Mutating an antibody against an Acidobacteriaceae N-acetyltransferase domain

The surface this antibody covered combined an exposed helix, part of a strand and a loop running into another helix, on an N-acetyltransferase domain-containing protein from Acidobacteriaceae. All structures and binding effects here were computed, and none was measured.

Target sequence: MMNNDPSQKLMGRFKIEREGQISYLAYEIDGHKSISLLHTKVAPALRSRGIATELAQMAFEYAKENHLKVEIICPFVYHFLNKHPEYKPLVRTSSAYNPAASTNSR

Starting antibody Fv: VH: QVQLQESGPGLVKPSQTLSLSCTVSGGSISSDGVDWSWIRQYPGKGLEWIGYIFNSELINYNPSLKSRITISQHTSENQFSLKLNSVTVADTAVYYCARQTYSDDFPPGFTIWGQGTMVTVSS VL: QSVLTQPPSASGSPGQSVTISCTGTSSDIEDFIGVSWYQHHPGKAPKLIISEDTIRQSGVPDRFSGSKSGNTASLTVSGLQAEDEAEYYCSSGLRGNVQVFGGGTKLTVL

Modelled complex:
Amino acid sequence: MMNNDPSQKLMGRFKIEREGQISYLAYEIDGHKSISLLHTKVAPALRSRGIATELAQMAFEYAKENHLKVEIICPFVYHFLNKHPEYKPLVRTSSAYNPAASTNSR
Amino acid sequence: QVQLQESGPGLVKPSQTLSLSCTVSGGSISSDGVDWSWIRQYPGKGLEWIGYIFNSELINYNPSLKSRITISQHTSENQFSLKLNSVTVADTAVYYCARQTYSDDFPPGFTIWGQGTMVTVSS
Amino acid sequence: QSVLTQPPSASGSPGQSVTISCTGTSSDIEDFIGVSWYQHHPGKAPKLIISEDTIRQSGVPDRFSGSKSGNTASLTVSGLQAEDEAEYYCSSGLRGNVQVFGGGTKLTVL
Repeated sequence: MMNNDPSQKLMGRFKIEREGQISYLAYEIDGHKSISLLHTKVAPALRSRGIATELAQMAFEYAKENHLKVEIICPFVYHFLNKHPEYKPLVRTSSAYNPAASTNSR
Repeated sequence: QVQLQESGPGLVKPSQTLSLSCTVSGGSISSDGVDWSWIRQYPGKGLEWIGYIFNSELINYNPSLKSRITISQHTSENQFSLKLNSVTVADTAVYYCARQTYSDDFPPGFTIWGQGTMVTVSS
Repeated sequence: QSVLTQPPSASGSPGQSVTISCTGTSSDIEDFIGVSWYQHHPGKAPKLIISEDTIRQSGVPDRFSGSKSGNTASLTVSGLQAEDEAEYYCSSGLRGNVQVFGGGTKLTVL
């Protein structure tokens, strides 16, 4: 059922299934056209295969296709963004990001 | 083999600011994909996460303490710091610094801890 | 008010098994899926022993095992030994990547 109420949040997971194991990146869509990327979990048996990177890429491509601004909560997704600066224009500068508390205070 | 060491005063008066540093050795404070965290343990009680700084840029704080905390990275000293404003006796605890890695190669969890430093808030 | 609830104490005799529970109590538990366990001897730094519900860390004896069913994670210590006497904490992340610890369980070896 599609949620058309802008005050309600749609929650879900981007998933990759391989060798019978599920890895995912949890998300939340605000009806105000933003997606928050919350948490990444790679199936333990599938570590070191780049699956977290694939999940992050799926999330940014989904946001691009659906005209969503991205709010990054998951530290791995932030790590991914630093290596894939082409997605930076999609990222929403929000209260969750605090550049004044960074290493250089500027 | 990265090692962490807390430093700072062992005694702080109420209403003052608690300032602690964590020195990183055997690795770089600027390592990619890691958070540098502060965690404390009340006397005779459990652990409480205070907050982290990730990749020198992303900061997150325990909501219950957020208004009083500043966590900063000091790259030239290979250190990160905690400032906790307006302390009370309830802030008396052992303070730990710790590291957590976010990658496909490592399971989440605080795998590297400092030895801890006791901070007493008392008149 | 921890969103992770542990019993405050547990005990067993040498050679026995003890299970410590960790139950999520927050409505935001969707983000609470990867549970870590820490062993903490007084005067030392905490030590990560289990990550991601079941993954034993390097150097941790196989008599330590983790499991999860629903919103409850469990740490089982079999073949209890005197050095297992310690405090045990579960931990996980919540929405907004807020890290939380359970209240801790003091394990006594009788």

HC and LC mark the antibody's heavy and light chains, each numbered sequentially; residues without either label belong to the target. Initially, HC CDR1 and CDR2 met the helix bearing Pro75, Tyr78 and His79, HC CDR3 reached the Ser48 loop, and the LC touched His39 and Arg47. Each design was compared with the baseline, the best design so far.

The first design combined HC L58F, at a CDR2 leucine resting on Tyr78, with LC G96Y, at a CDR3 glycine grazing Ile73. Predicted affinity went up, and both were kept. The pose shifted, with HC Phe58 still against Tyr78, while LC Tyr96 hydrogen-bonded to Glu28 and lay against Leu38 and Thr103. The larger side chains probably covered more surface, though neither was tested alone.

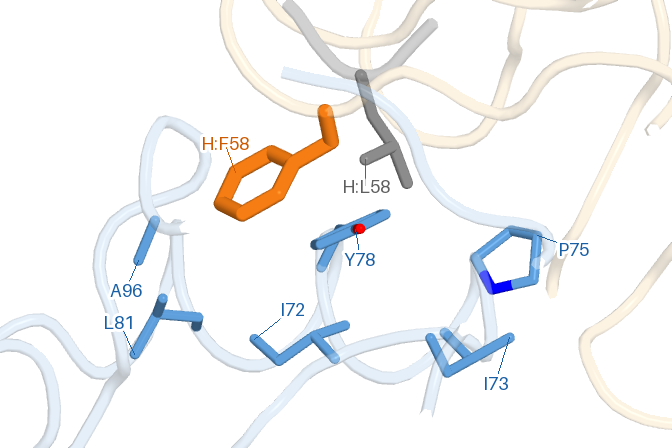
HC L58F near Pro75 and Tyr78, with the old side chain gray, the new one orange and target residues blue. Only one of the repeated predictions is pictured each time, with dashes for its possible hydrogen bonds; only those that persist from model to model count as bonds in the text.

HC F106W and LC E30Y replaced residues that only brushed the target, the former at Arg47 and the latter at Met11, Arg13 and His39. The modelled net effect was negligible, so the baseline stayed. The tryptophan remained marginal and the tyrosine found no steady partner, suggesting that bulk here added little.

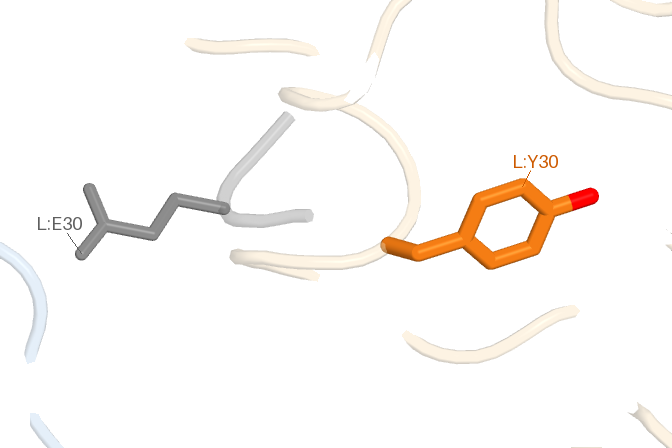
LC E30Y, with the old binder overlaid on the new pose and no target residue near enough to draw.

HC D32W replaced a CDR1 aspartate hydrogen-bonded to His79, while HC F58L restored leucine beside Tyr78. By the model's reckoning, this was a weaker binder. The complex could not be placed confidently, so contacts offered no explanation.

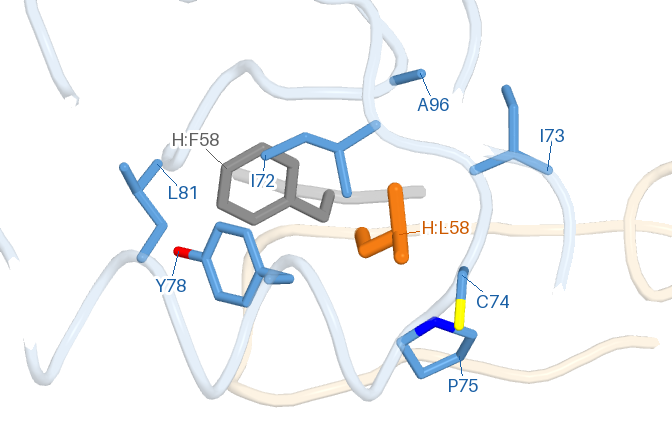
HC F58L near Ile72, Pro75 and Tyr78.

HC F58L and LC Y96G removed the rings touching Tyr78 and Glu28, and HC Q100R changed a residue without steady contact. The predicted outlook for binding was negative. HC Arg100 found no partner, HC Leu58 moved to Pro75 and LC Gly96 only skimmed Leu38 and Ile73. Hydrogen bonds to His79 and Ser48 also vanished, so the rings may have helped hold the pose.

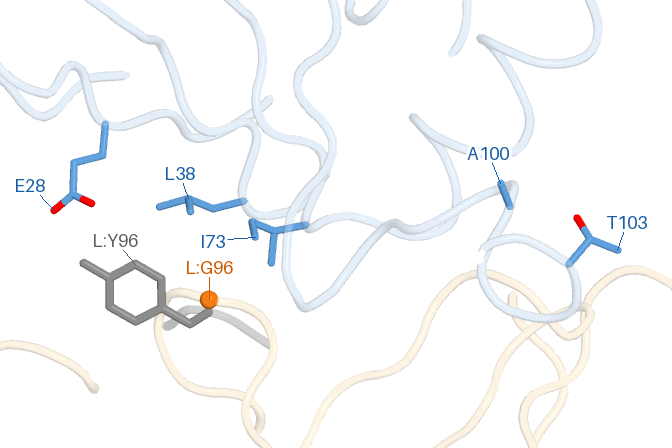
LC Y96G near Glu28, Leu38 and Ile73.

HC G33D altered a glycine grazing His79, and HC F54Y a ring lying on Tyr78. The computed call was essentially unchanged binding, and neither was kept. HC Asp33 formed a salt bridge with Lys83, and HC Tyr54 hydrogen-bonded to Asn82. These bonds may only have repaid the cost of displacing water.

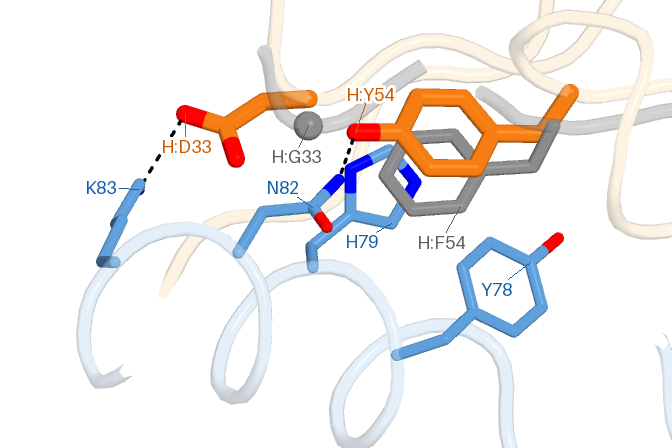
HC F54Y and G33D beside Tyr78, His79, Asn82 and Lys83.

HC N55Y replaced an asparagine hydrogen-bonded to Asn82, alongside HC F58L at the Tyr78 contact. Our screen predicted about the same binding, leaving the baseline in place. HC Tyr55 spread across Tyr78, His79 and Asn82, bonding to His79, while HC Leu58 touched Pro75 and Tyr78. One ring's gain possibly offset the other's loss.

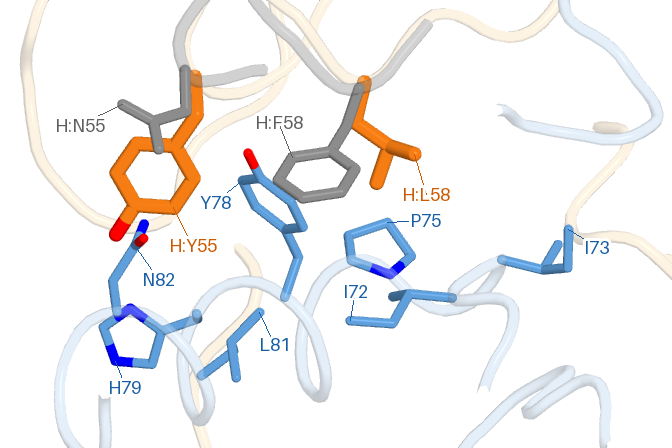
HC F58L and N55Y near Pro75, Tyr78, His79 and Asn82.

HC D32S changed the aspartate bonded to His79, and LC N97V an asparagine against Pro75. Under these mutations, predicted affinity went down. The serine only brushed His79 and the valine Ile73. Weakening both ends of this patch apparently outweighed new hydrogen bonds from HC Gly33 and HC Asp35.

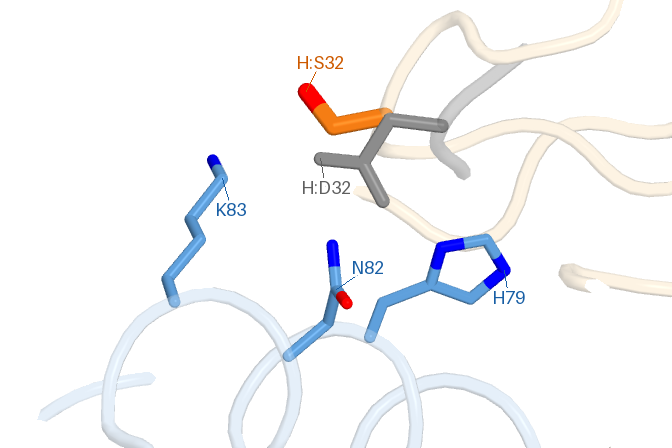
HC D32S near His79, Asn82 and Lys83.

HC D32S, again at the His79 contact, was then paired with LC R95M, at an arginine grazing Met11. No real net effect was predicted, and the baseline stood. Neither new residue held a steady contact. The aspartate's bond therefore seemed dispensable, casting suspicion on LC N97V in the previous design.

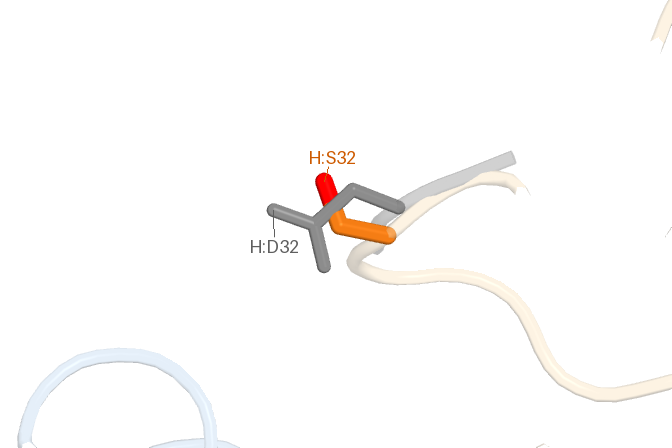
HC D32S, with the old binder overlaid on the new pose and no target residue near enough to draw.

HC F58I replaced the ring on Tyr78, and LC E30L the glutamate skimming Met11, Arg13 and His39. The model rated this a weaker binder. The isoleucine still touched Tyr78, the leucine had no steady partner, and HC Asp104 lost its backbone bond to Ser48. Since tyrosine had been tolerated at LC 30, losing the HC 58 ring was a plausible but unproven cause.

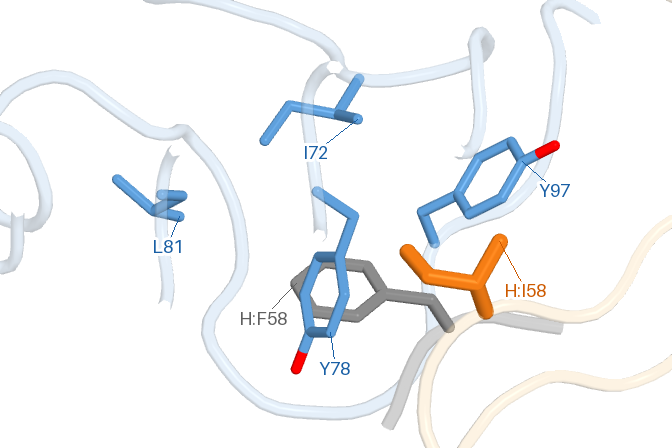
HC F58I near Ile72, Tyr78 and Leu81.

HC D32P removed the aspartate bonded to His79, while HC Y61W enlarged a residue lacking steady contact. The predicted outlook was neutral, so neither was retained. The proline lost His79, the tryptophan reached Ser102, and HC Phe58 gained Ile72, Ile73 and Pro75. Lost bonds to Ser48 may have cancelled these gains.

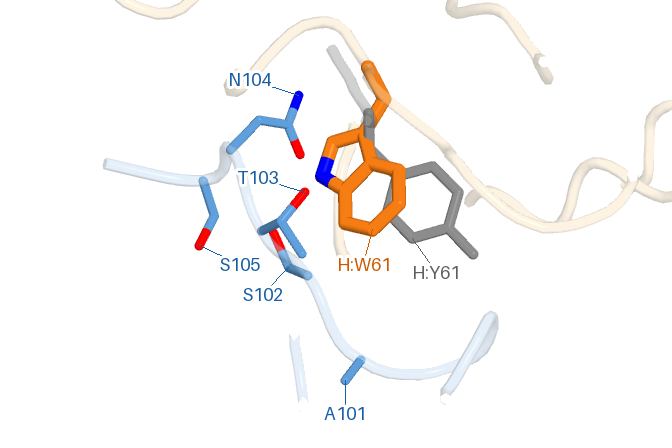
HC Y61W near Ala101, Ser102 and Thr103.

HC D104T, made alone, changed a CDR3 aspartate whose backbone bonded to that of Ser48. The computed call was improved binding, and this became the baseline. In a shifted pose, threonine nestled against Thr40, Val42 and Ala52, while HC Glu57 reached Asn98 and Pro99. This largely nonpolar pocket probably suited a small, uncharged side chain better than a carboxylate.

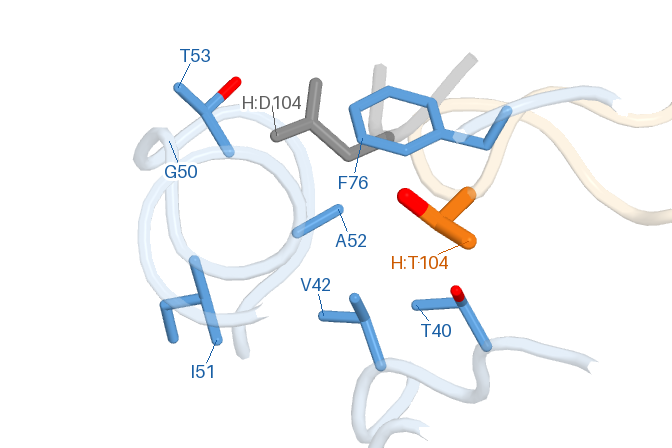
HC D104T among Thr40, Val42, Ala52 and Phe76.

LC R95I replaced an arginine now touching Met11 and salt-bridged to Glu28, and LC N97E an asparagine brushing Ile73 and Pro75. Our screen predicted far weaker binding. No reliable pose emerged, so contacts could not show which mutation was responsible.

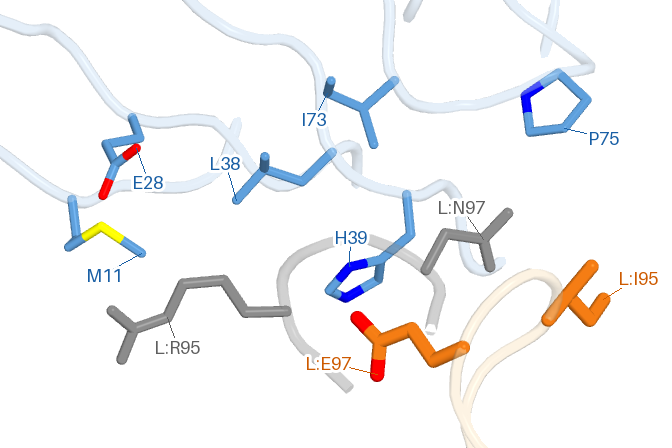
LC N97E and R95I near Met11, Glu28, Ile73 and Pro75.

LC R95I, at the same Met11 and Glu28 contacts, next accompanied HC G33L and HC N55E, at residues lightly touching His79 and the Tyr78 region, respectively. Predicted affinity rose, and all were carried forward. HC Leu33 lay against Phe76 and His79, HC Glu55 hydrogen-bonded to His79, and LC Ile95 made only glancing contacts. Better coverage of the helix probably helped, and the arginine's salt bridge was evidently not essential.

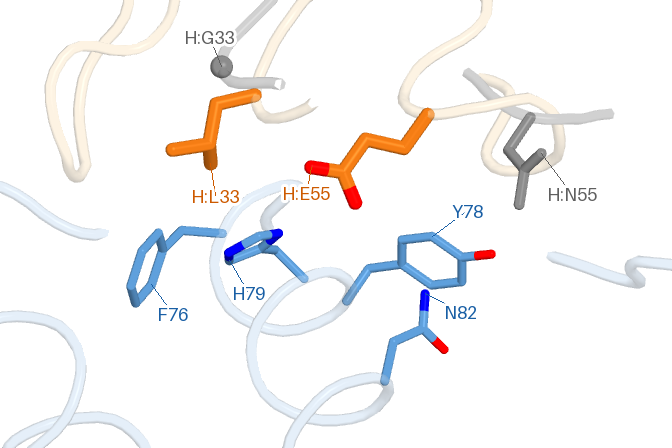
HC N55E and G33L near Phe76, Tyr78, His79 and Asn82, with the old binder overlaid on the new pose.

HC D32E lengthened an aspartate now touching His79 and salt-bridged to Lys83, and HC T101I changed a residue without steady contact. The modelled result was enhanced binding, and both joined the baseline. The glutamate kept the same partners and the isoleucine found none, but HC Thr104 regained Thr40 and Val42 and made a backbone bond with Arg47. The benefit may have come indirectly, through reseating HC CDR3.

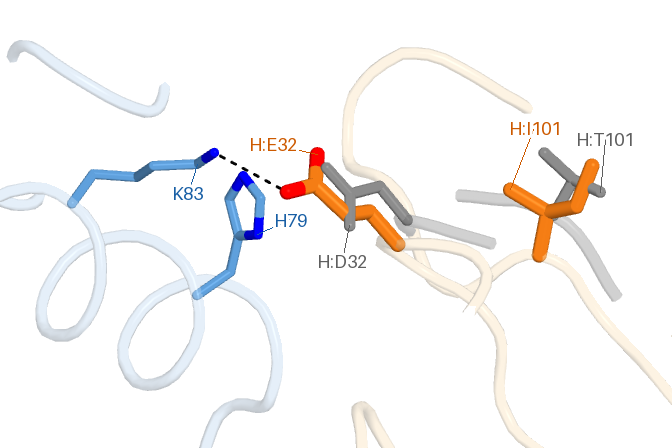
HC D32E and T101I, with His79 and Lys83.

LC G93T added a side chain at a CDR3 position with no steady contact. The model judged it about as good as the baseline, which stayed. The threonine likewise engaged nothing, probably explaining the lack of effect.

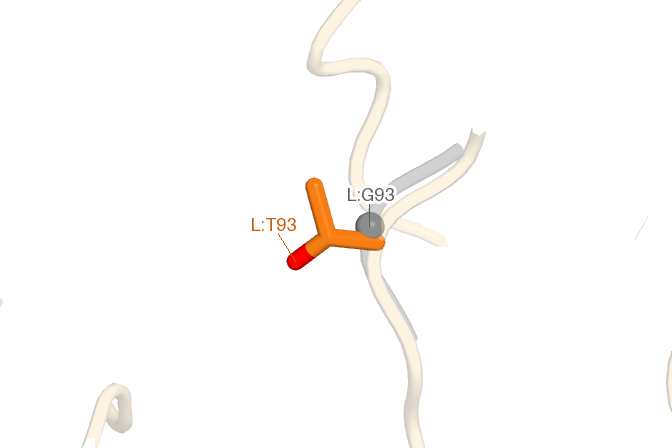
LC G93T, with no target residue near enough to draw.

HC T111D changed a residue without steady contact, and LC N97E an asparagine now bonded to the Ile73 backbone and resting on Pro75. The predicted outlook was strongly negative. HC Asp111 found no partner, LC Glu97 touched Ile73 and Pro75 without the bond, and HC Thr104 lost Thr40, Val42 and Arg47. A carboxylate probably fitted poorly against this nonpolar patch, consistent with both LC N97E designs, although neither isolated it.

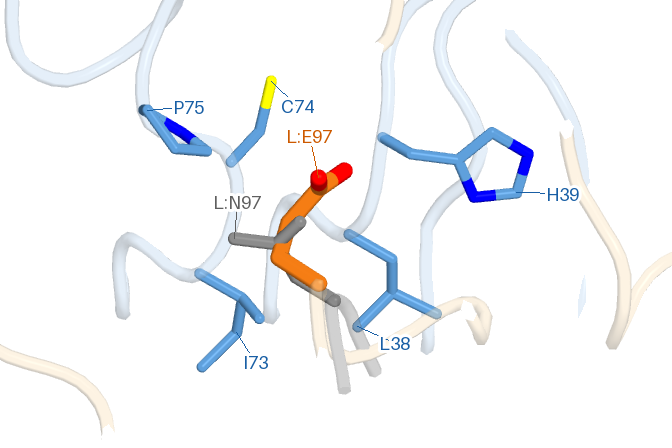
LC N97E near Leu38, Ile73, Cys74 and Pro75.

The best design carried HC D32E, G33L, N55E, L58F, T101I and D104T, with LC R95I and G96Y. It was predicted to bind far better than the start, with a confidently modelled interface.

Final sequence: VH: QVQLQESGPGLVKPSQTLSLSCTVSGGSISSELVDWSWIRQYPGKGLEWIGYIFESEFINYNPSLKSRITISQHTSENQFSLKLNSVTVADTAVYYCARQIYSTDFPPGFTIWGQGTMVTVSS VL: QSVLTQPPSASGSPGQSVTISCTGTSSDIEDFIGVSWYQHHPGKAPKLIISEDTIRQSGVPDRFSGSKSGNTASLTVSGLQAEDEAEYYCSSGLIYNVQVFGGGTKLTVL

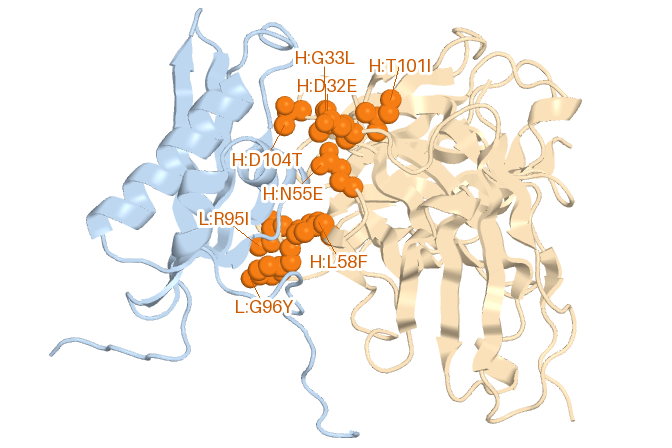
The final complex, with the target pale blue, the binder pale orange and mutated side chains as orange spheres.

For this target, the predictions favored a small, uncharged residue at HC 104 against Thr40, Val42 and Ala52, the only gain traced to a single mutation. With less certainty, they favored phenylalanine at HC 58 over Ile72 through Tyr78, tyrosine at LC 96 against Glu28 and Leu38, and asparagine at LC 97 beside Ile73 and Pro75. Around His79 and Lys83, leucine at HC 33 and glutamates at HC 32 and 55 did well in combination. HC Phe54 and HC Tyr102 on Pro75, and the LC Glu52 salt bridge to Arg47, also supported the modelled interface. The predictions argued against aspartate at HC 104 and, more tentatively, glutamate or valine at LC 97 and shrinking the rings at HC 58 and LC 96. Extra bulk at the fringe brought no predicted gain.